Student: The target is a cyclin-dependent kinase from Neoptera, and the sequence may be one domain of it.
Target sequence: MEDFGDFRDLDVIGNGAYGVVYRARDQTNGSYVALKKILISITSDGIPMTTLREISLLKNLDSYNHPHIVKLLDVIHRRADRDNSLELYLVFEYLERDLADYMSHLPPSAVIPTHQIQRLSRELLNGIDFLHSHRIIHRDLKPSNLLISSQGTLKIADFGLSKSYDFDMRLTSIVVTLWYRSPEVLLSQSYNSAVDIWSAGCIIAEMYAKKALFPGSSEANQLGKIFELTGKPLLEDFPNCSVDLDQFLMTIPCEPRQLIPRLCDYANDLLKKMLNLLPQNRLSASACLLHPYFHQELL
Starting binder sequence: MELYDIFDLTFEEAKEIIEELAKEANSFGEAIIGIVILEVWGAKNREKNPERYEELEELVKEIIEEAKERNR

The two are predicted to dock like this:
């Protein structure tokens, strides 16, 4: 039985909240690719219109050709005979390392040099700016979604696709990290592209500290850790908030450098403007790229 | 074309939409939309009209191949 067109030797390399990712070998050139499986159930009434709306947002996939975005190479489909489902595979370029792996393999006494943090931060924000200029919100930026090429170039993966498709997720097997989620998402508010700026701020901070900035164990614990930095919100800031804010202690806002002493004045100021509690007060990706932090010679 | 209208497409309507997708952009986005239209129509009609399914499938394959060429 043919695996998937020109691709063979499928090995599962990821299994998360958004589906299964395979590594496969492209028979035409011998290189490896990543396959992201999407399963779409087709009933006698077709498929859900919400699923179709999310799929239609993919019509601009050509615009994903950017140095800091993983390249989509192919789309493969087949019907599963057993249950009349459409299997859709998105074929992406394969990159063997990610930022989480890189950080976890550093010796305990080593730090990422500040010039390297600056470069990776610039590459991250360039990728985010590209997505946002094409009306794509990533929504799940985290170190494991930031792939590192053999040349050391950062590329954003797993954008814009995870919630559009109906996956059969096993609840007891799925670990979903909250550490990079913005406060408005945790408070069940409407959100916009500023959620990605929050996540990017958390990631940049983590590169400096070699540990997660807000490593919450539950949604409430996550919010509590966030509020230790930002201060607790006023009710008027989130007027339709369903979360009982009285469960959180009043805190005085502090500077990111109080949590991460390694930050210079410019890095501290950038992170303060990315990690603002209110999404409307966060810098855009393009504004972040113009910040003086990116015009400093760092060691 | 609004995607809300694809659940009860005739063969001629599905073919016209897929042909328009092939003309517009030759992107993976158009390829995915073409695949979905093919399989939604096919869920009701494939067994009754396998020759028409094959015709639509060949049009979708053309869109996929053009998208691959543009993204090389």
């Amino acid at each position: 039985m043919e695996d998937f067109g020109d691709f063979r030797d499928l090995d599962v390399i990821g299994n998360g909240a958004y589906g299964v990712v395979y590594r496969a070998r492209d028979q035409t050139n011998g290189s490896y690719v990543a396959l992201k499986k999407i399963l779409i159930s087709i009933t006698s009434d077709g498929i859900p219109m919400t699923t179709l709306r999310e799929i239609s947002l993919l019509k601009n996939l050509d615009s994903y050709n950017h140095p800091h975005i993983v390249k989509l190479l192919d789309v493969i489909h087949r019907r599963a005979d057993r249950d009349n489902s459409l299997e859709l595979y998105l074929v992406f370029e394969y990159l063997e390392r990610d930022l989480a792996d890189y950080m976890s393999h550093l010796p305990p006494s080593a730090v990422i040099p500040t010039h390297q943090i600056q470069r990776l931060s610039r590459e991250l924000l360039n990728g985010i700016d590209f997505l946002h200029s094409h009306r794509i919100i990533h929504r799940d930026l985290k170190p494991s979604n930031l792939l590192i090429s053999s040349q050391g170039t950062l590329k954003i993966a797993d954008f814009g696709l995870s919630k559009s498709y109906d996956f059969d997720m096993r609840l007891t097997s799925i670990v979903v990290t909250l550490w990079y989620r913005s406060p408005e998402v945790l408070l069940s508010q409407s959100y916009n592209s500023a959620v990605d700026i929050w996540s990017a701020g958390c990631i940049i901070a983590e590169m400096y500290a070699k540990k997660a900035l807000f490593p919450g164990s539950s949604e409430a614990n996550q919010l509590g850790k966030i509020f230790e930095l930002t201060g607790k919100p006023l009710l008027e800031d989130f007027p339709n908030c369903s979360v009982d804010l009285d469960q959180f202690l009043m805190t005085i806002p502090c500077e990111p450098r109080q949590l991460i002493p390694r930050l210079c004045d410019y890095a501290n100021d950038l992170l303060k403007k990315m990690l603002n509690l209110l999404p409307q007060n966060r810098l855009s990706a393009s504004a972040c790229l113009l910040h003086p932090y990116f015009h400093q010679e760092l060691l | 074309m609004e995607l809300y209208d694809i659940f009860d497409l005739t063969f001629e309507e599905a073919k016209e939409i897929i042909e328009e997708l092939a003309k517009e952009a030759n992107s993976f986005g158009e390829a995915i939309i073409g695949i979905v239209i093919l399989e939604v129509w096919g869920a009701k009609n494939r067994e009754k009209n396998p020759e028409r399914y094959e015709e639509l499938e060949e049009l979708v394959k053309e869109i996929i191949e053009e998208a691959k060429e543009r993204n090389r």
Both the structures and the binding effects discussed here are computed estimates, and no experiment has tested them.
The first mutant is F7N/V36L. Residue 7 is in a loop and residue 36 is in helix 2. If I introduce both edits, does binding go down?

Tutor: No, it is predicted to go up, so both edits are carried forward. F7 rests against target D45, G46 and I47. N7 touches only G46, but its side chain hydrogen-bonds to the backbone of target I47. L36 keeps V36's contact with target I55. A polar side chain plausibly suits this exposed target loop, though the pair was tested together and the gain can't be assigned to either edit.

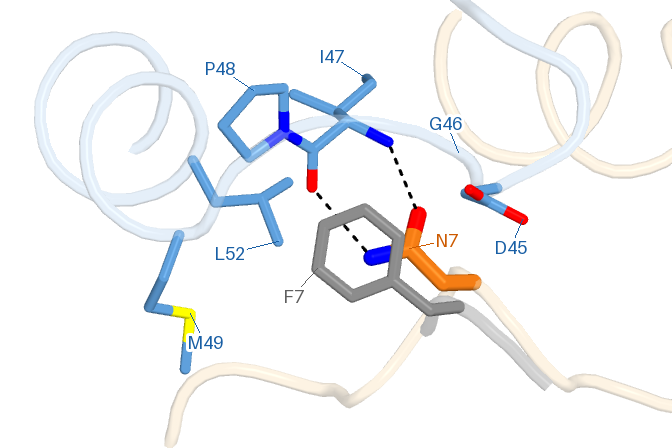
Close-up of F7N, with the old side chain in gray, the new one in orange and target residues D45, G46, I47, P48, M49 and L52 in blue. Dashes in these pictures mark polar contacts in a single prediction; the text follows the consensus of the predictions, so the two can differ.

Student: Next is M1Q/I35M, at the first loop residue and in the middle of helix 2. How would you characterise its impact on the bound state?

Tutor: The bound state is predicted to be destabilised, so neither edit is kept. M1 lies against target K59, while Q1 has only a marginal contact with M49. I35 sits on target H77, L86 and L88. M35 shifts to V75, I76 and H77, losing both leucines. E39 gains a hydrogen bond to target H77, which evidently doesn't compensate. Losing the leucine contacts may be part of the cost.

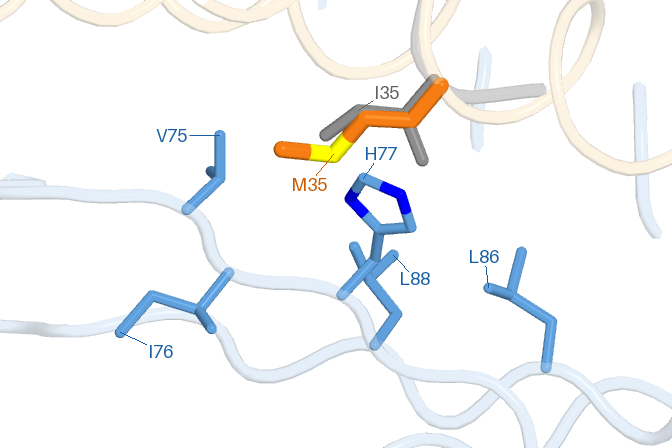
Close-up of I35M, with target residues V75, I76, H77, L86 and L88.

Student: Then F28L/I32M, two helix 2 residues one turn apart. How does it look for binding?

Tutor: Poor; predicted binding deteriorates, and the best design so far stands. L28 still covers target L72, L73, D74 and V75, and its backbone gains a hydrogen bond to D62. M32 keeps L58 and V75 and adds I55, L88 and L90. On contacts alone this mutant looks richer, so they don't explain the drop. One possibility is that leucine loses the flat aromatic face of F28.

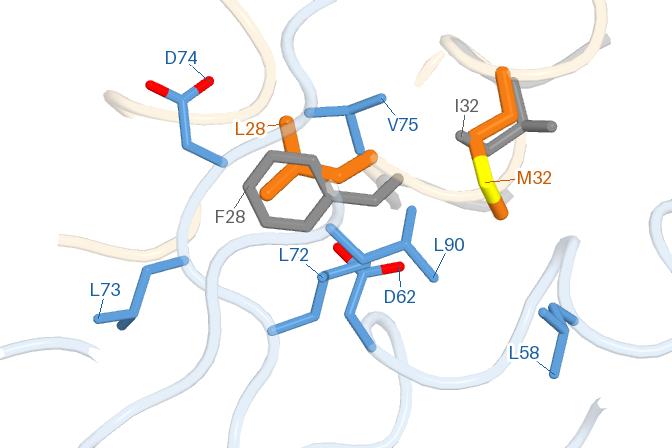
Close-up of F28L and I32M, with target residues L58, D62, L72, L73, D74, V75 and L90.

Student: For the N26R/I32P variant, with residue 26 in the loop before helix 2, indicate the direction of any change in binding to the target.

Tutor: Sharply downward: binding is predicted to deteriorate by a wide margin, and both edits are dropped. N26 only grazes target D62, and R26 has no lasting contact. P32 still touches L58 and V75 and adds I55, but other contacts go: F28 with V75, R46 with R79 and K68 with D74. Proline tends to disrupt helices, so a disturbed helix 2 is a likely reason.

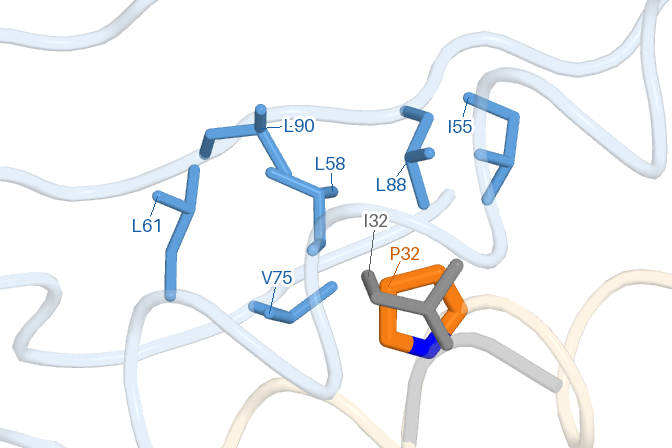
Close-up of I32P, with target residues I55, L58, L61, V75, L88 and L90.

Student: Now F28W/I35L/R72N, two edits in helix 2 and one at the chain's last residue. If I introduce them, does binding go down?

Tutor: Yes, it is predicted to drop a long way, so none is adopted. W28 keeps all of F28's contacts, adds target L61 and gains a backbone hydrogen bond to D62. N72 sits against K71, and its side chain hydrogen-bonds to the backbone of L73. The one visible loss is at residue 35, where leucine keeps H77 and L88 but not L86. That seems too small to account for so large a fall, so the contacts leave it mostly unexplained.

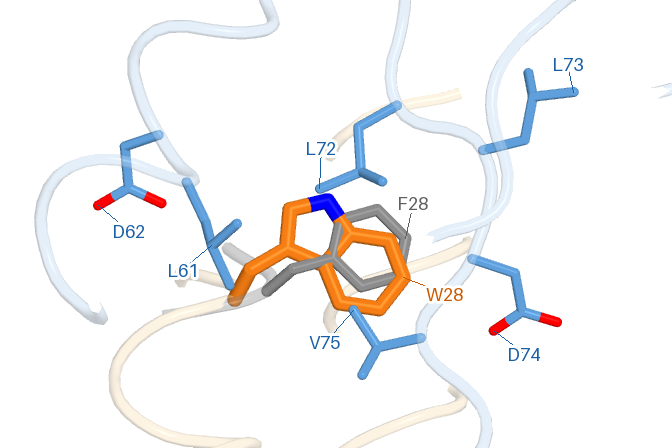
Close-up of F28W, with target residues L61, D62, L72, L73, D74 and V75.

Student: How would you characterise the impact of I35M/E39K, one helical turn apart, on the bound state?

Tutor: The bound state is predicted to be strongly destabilised, and the best design so far is unchanged. Before the edits, I35 covers target H77, L86 and L88, and E39 lies on L86. The model can't place the mutant reliably, so there are no new contacts to read. K39 does bring a positive charge near target R79, and that repulsion may contribute.

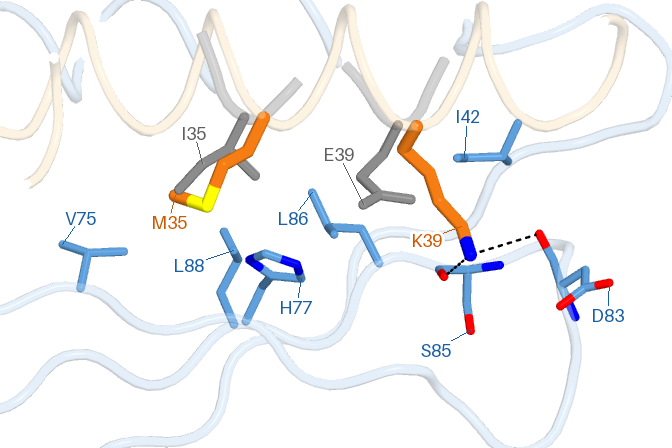
Close-up of I35M and E39K, with target residues I42, V75, H77, D83, S85, L86 and L88.

Student: How does F28H/V40A look for binding, with residue 40 further along helix 2?

Tutor: Poor; binding is predicted to deteriorate, so neither edit stays. H28 keeps F28's contacts, adds D62, and hydrogen-bonds through its side chain to the backbones of target L72 and L73. V40 sits against target I42 and I47, whereas A40 has only a faint contact with I47. Alanine's smaller side chain probably fills that spot less well, but the two edits aren't separated.

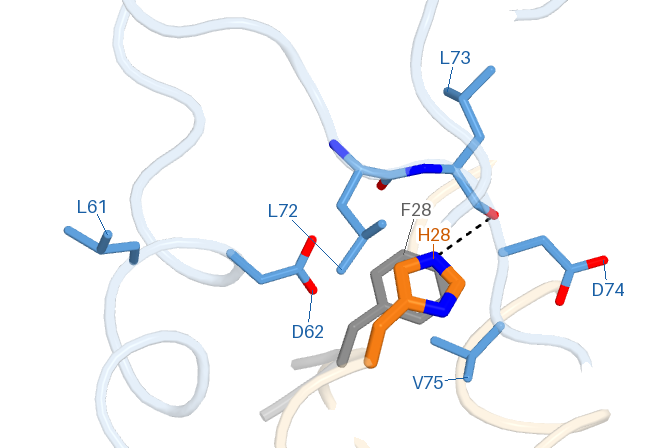
Close-up of F28H, with target residues L61, D62, L72, L73, D74 and V75.

Student: For the L36Y/E39D variant, indicate the direction of any change in binding.

Tutor: Downward, and by a large amount, according to the prediction; both edits are rejected. L36 had been on target I55 and E39 on L86. Again the mutant has no dependable placement, so its contacts can't be compared. Tyrosine is bulkier than leucine and may not fit beside I55, while aspartate is shorter than glutamate and reaches less far. Either could matter.

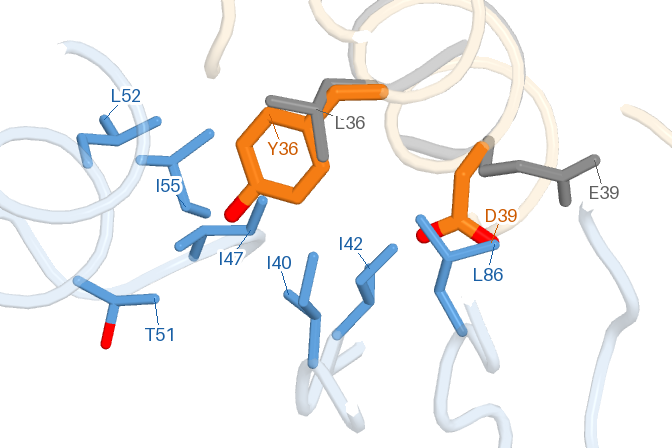
Close-up of L36Y and E39D, with the variant laid onto the earlier design's pose and target residues I40, I42, I47, T51, L52, I55 and L86.

Student: If I introduce L3W/V40Y, in the first loop and helix 2, does binding go down?

Tutor: Yes, it is predicted to drop heavily, and the best design so far holds. L3 touches target M49, but W3 finds no stable partner. Y40 keeps I42 and I47, adds G46 and hydrogen-bonds to its backbone. Meanwhile N7 gives up G46 and its hydrogen bond to the I47 backbone, bonding to the S44 backbone instead. The larger Y40 may be crowding N7 out.

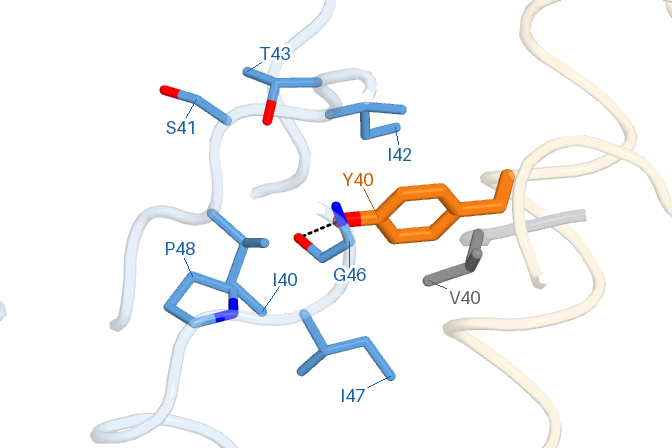
Close-up of V40Y, with target residues I40, S41, I42, T43, G46, I47 and P48.

Student: How would you characterise the impact of I35T/L36V, neighbours in helix 2, on the bound state?

Tutor: The bound state is predicted to be destabilised, so the edits are not kept. T35 holds on to target H77 and L86 but loses L88, while V36 keeps I55. Threonine is more polar than isoleucine, which probably suits this greasy patch less, although V36 could share the blame.

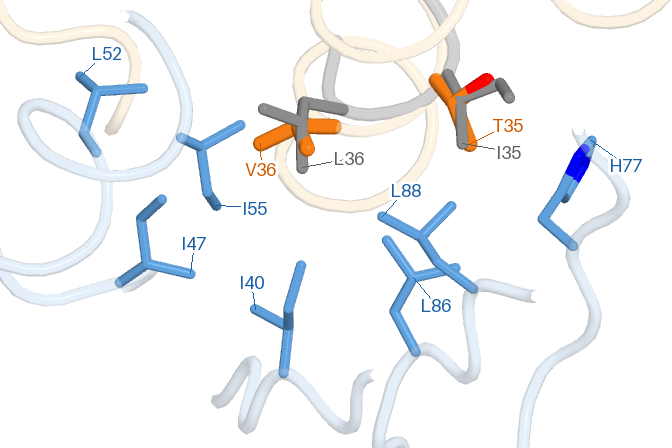
Close-up of I35T and L36V, with target residues I40, I47, L52, I55, H77, L86 and L88.

Student: And F28Y/I35V, also in helix 2: how does it look for binding?

Tutor: Poor; predicted binding deteriorates, and both edits are left out. Y28 retains every F28 contact and adds side-chain hydrogen bonds to the backbones of target L73 and D74. V35 keeps H77 and L86 but loses L88. Valine is smaller than isoleucine, so thinner packing there is a plausible reason. The new hydrogen bonds, at least, don't rescue the pair.

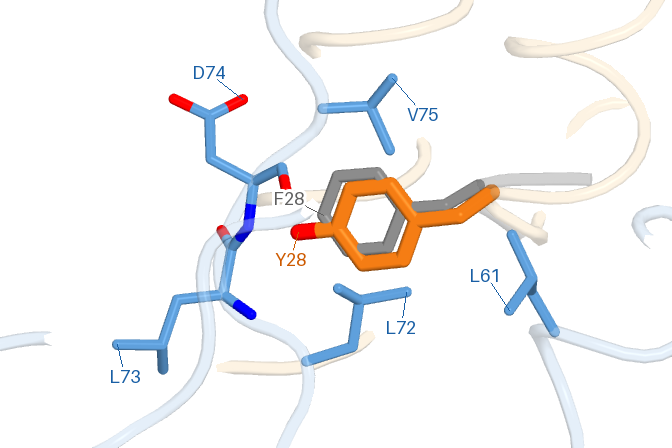
Close-up of F28Y, with target residues L61, L72, L73, D74 and V75.

Student: For the E24K/E39Y/N49H variant, in helix 1, helix 2 and a loop, indicate the direction of any change in binding.

Tutor: Upward: binding is predicted to improve, and all three edits are carried forward. E39 touches only target L86. Y39 covers I42, H77, R78, R79 and L86, and its side chain hydrogen-bonds to H77 and to the backbones of R78 and R79. Residues 24 and 49 have no lasting target contact before or after. Y39, both aromatic and polar, is therefore the likeliest source of the gain, though it wasn't tested alone.

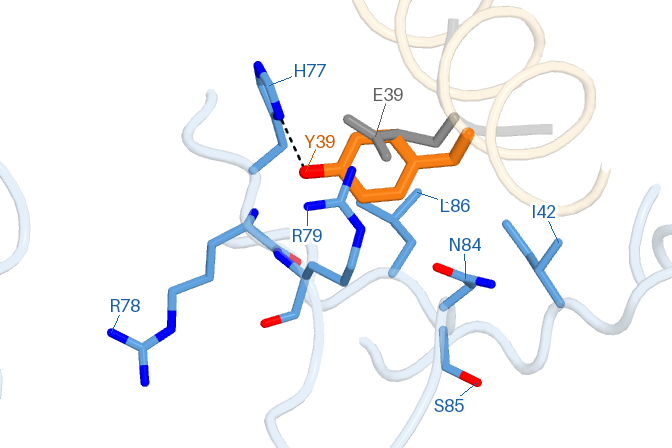
Close-up of E39Y, with target residues I42, H77, R78, R79, N84, S85 and L86.

Student: If I introduce Y4E/R52E/K61N, in the first loop and helix 3, does binding go down?

Tutor: No, it is predicted to hold steady, so the best design so far isn't replaced. Y4 barely meets target L52, and E4 sits on M49 instead. Residue 52 has no target contact either way. N61 gains a hydrogen bond to H77, while M1 loses its backbone hydrogen bond to K59. That gain and loss may roughly cancel.

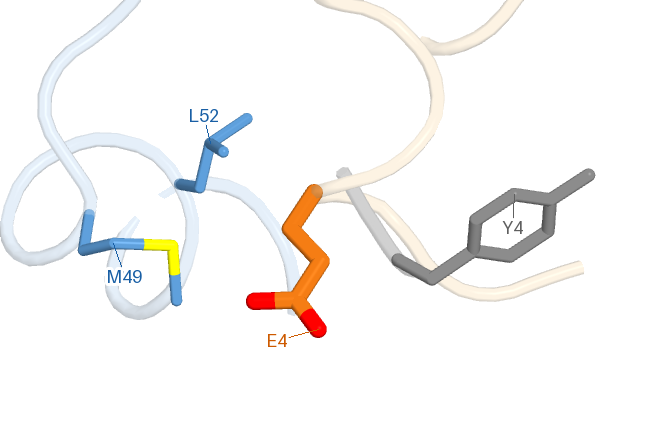
Close-up of Y4E, with target residues M49 and L52.

Student: How would you characterise the impact of L36I/I37V/I63L, two edits in helix 2 and one in helix 3, on the bound state?

Tutor: The bound state is predicted to be essentially unaltered, and the edits are not carried forward. I36 keeps target I55 and adds L52. Residues 37 and 63 don't touch the target in either version, and Y53 loses a hydrogen bond to R79. Leucine and isoleucine are similar in size and greasiness, which fits the small effect.

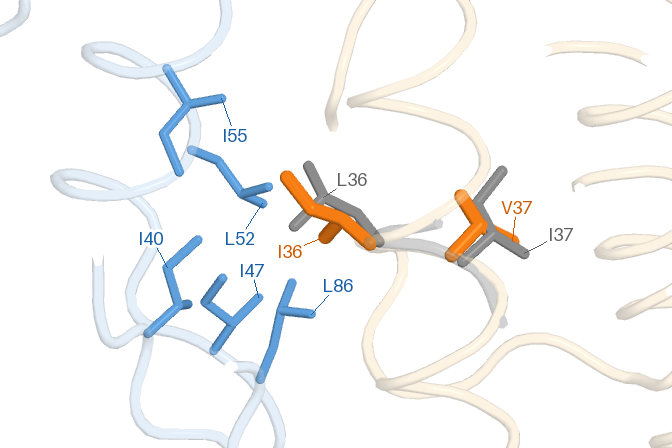
Close-up of L36I and I37V, with target residues I40, I47, L52, I55 and L86.

Student: Last, I6L/I35N/V40A, one loop edit and two in helix 2. How does it look for binding?

Tutor: Poor; binding is predicted to deteriorate severely, so all three are discarded. I6 had been on target L52, I35 on H77 and L86, and V40 on I42 and I47. The mutant's placement is too uncertain to compare contacts. N35 puts a polar group against a greasy patch and A40 is small, so both are plausible culprits.

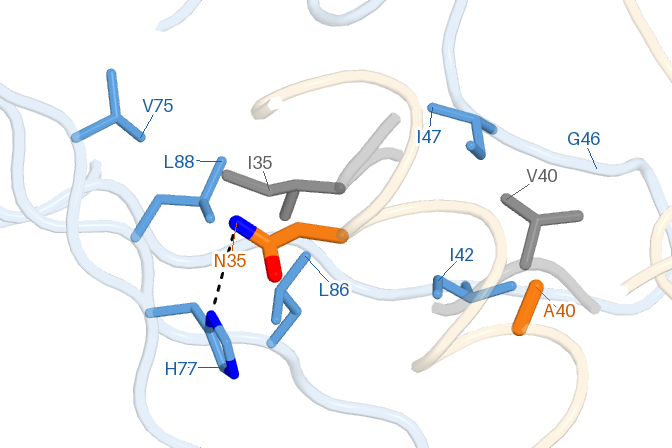
Close-up of I35N and V40A, with target residues I42, G46, I47, V75, H77, L86 and L88.

Student: Which design is the overall best, then?

Tutor: The E24K/E39Y/N49H mutant, which also carries F7N/V36L. It is predicted to bind far better than the starting design.
Final binder sequence: MELYDINDLTFEEAKEIIEELAKKANSFGEAIIGILILYVWGAKNREKHPERYEELEELVKEIIEEAKERNR

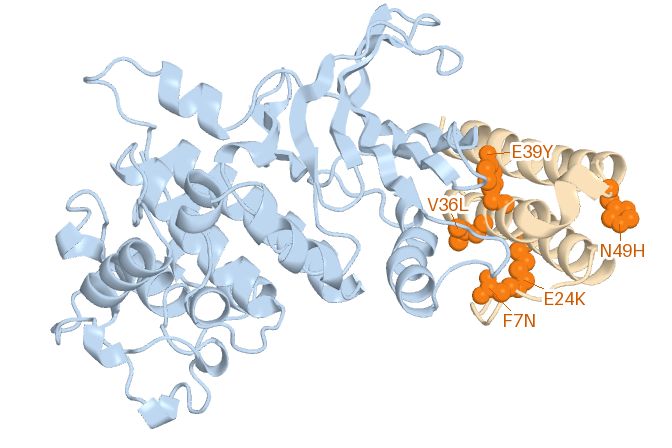
The whole final complex, with the target in pale blue, the binder in pale orange and the side chains that differ from the start as orange spheres.

Student: What does this target want from a binder?

Tutor: The predictions favor a helix 2 with a greasy face. F28 covers target L72 to V75, and leucine, tryptophan, histidine and tyrosine all appear in losing mutants, even where they add hydrogen bonds. I32 sits on L58 and V75, and proline there is best avoided. I35 meets H77 and L86; methionine, leucine, threonine, valine and asparagine there all come with losses. Each of those results includes other edits, so keeping F28 and I35 is the cautious choice rather than a proven rule.

Position 36, beside I55, accepts leucine or isoleucine, while tyrosine is a risk. Position 40 favors valine against I42 and I47, since alanine and tyrosine both appear in losing mutants. Position 39 favors tyrosine, which can pack and hydrogen-bond around H77 to R79; lysine and aspartate occur only in large losses. In the first loop, N7 suits G46 and I47. At the far end, K68 pairs its charge with target D74, a contact worth preserving. Above all, more contacts did not reliably mean better predicted binding.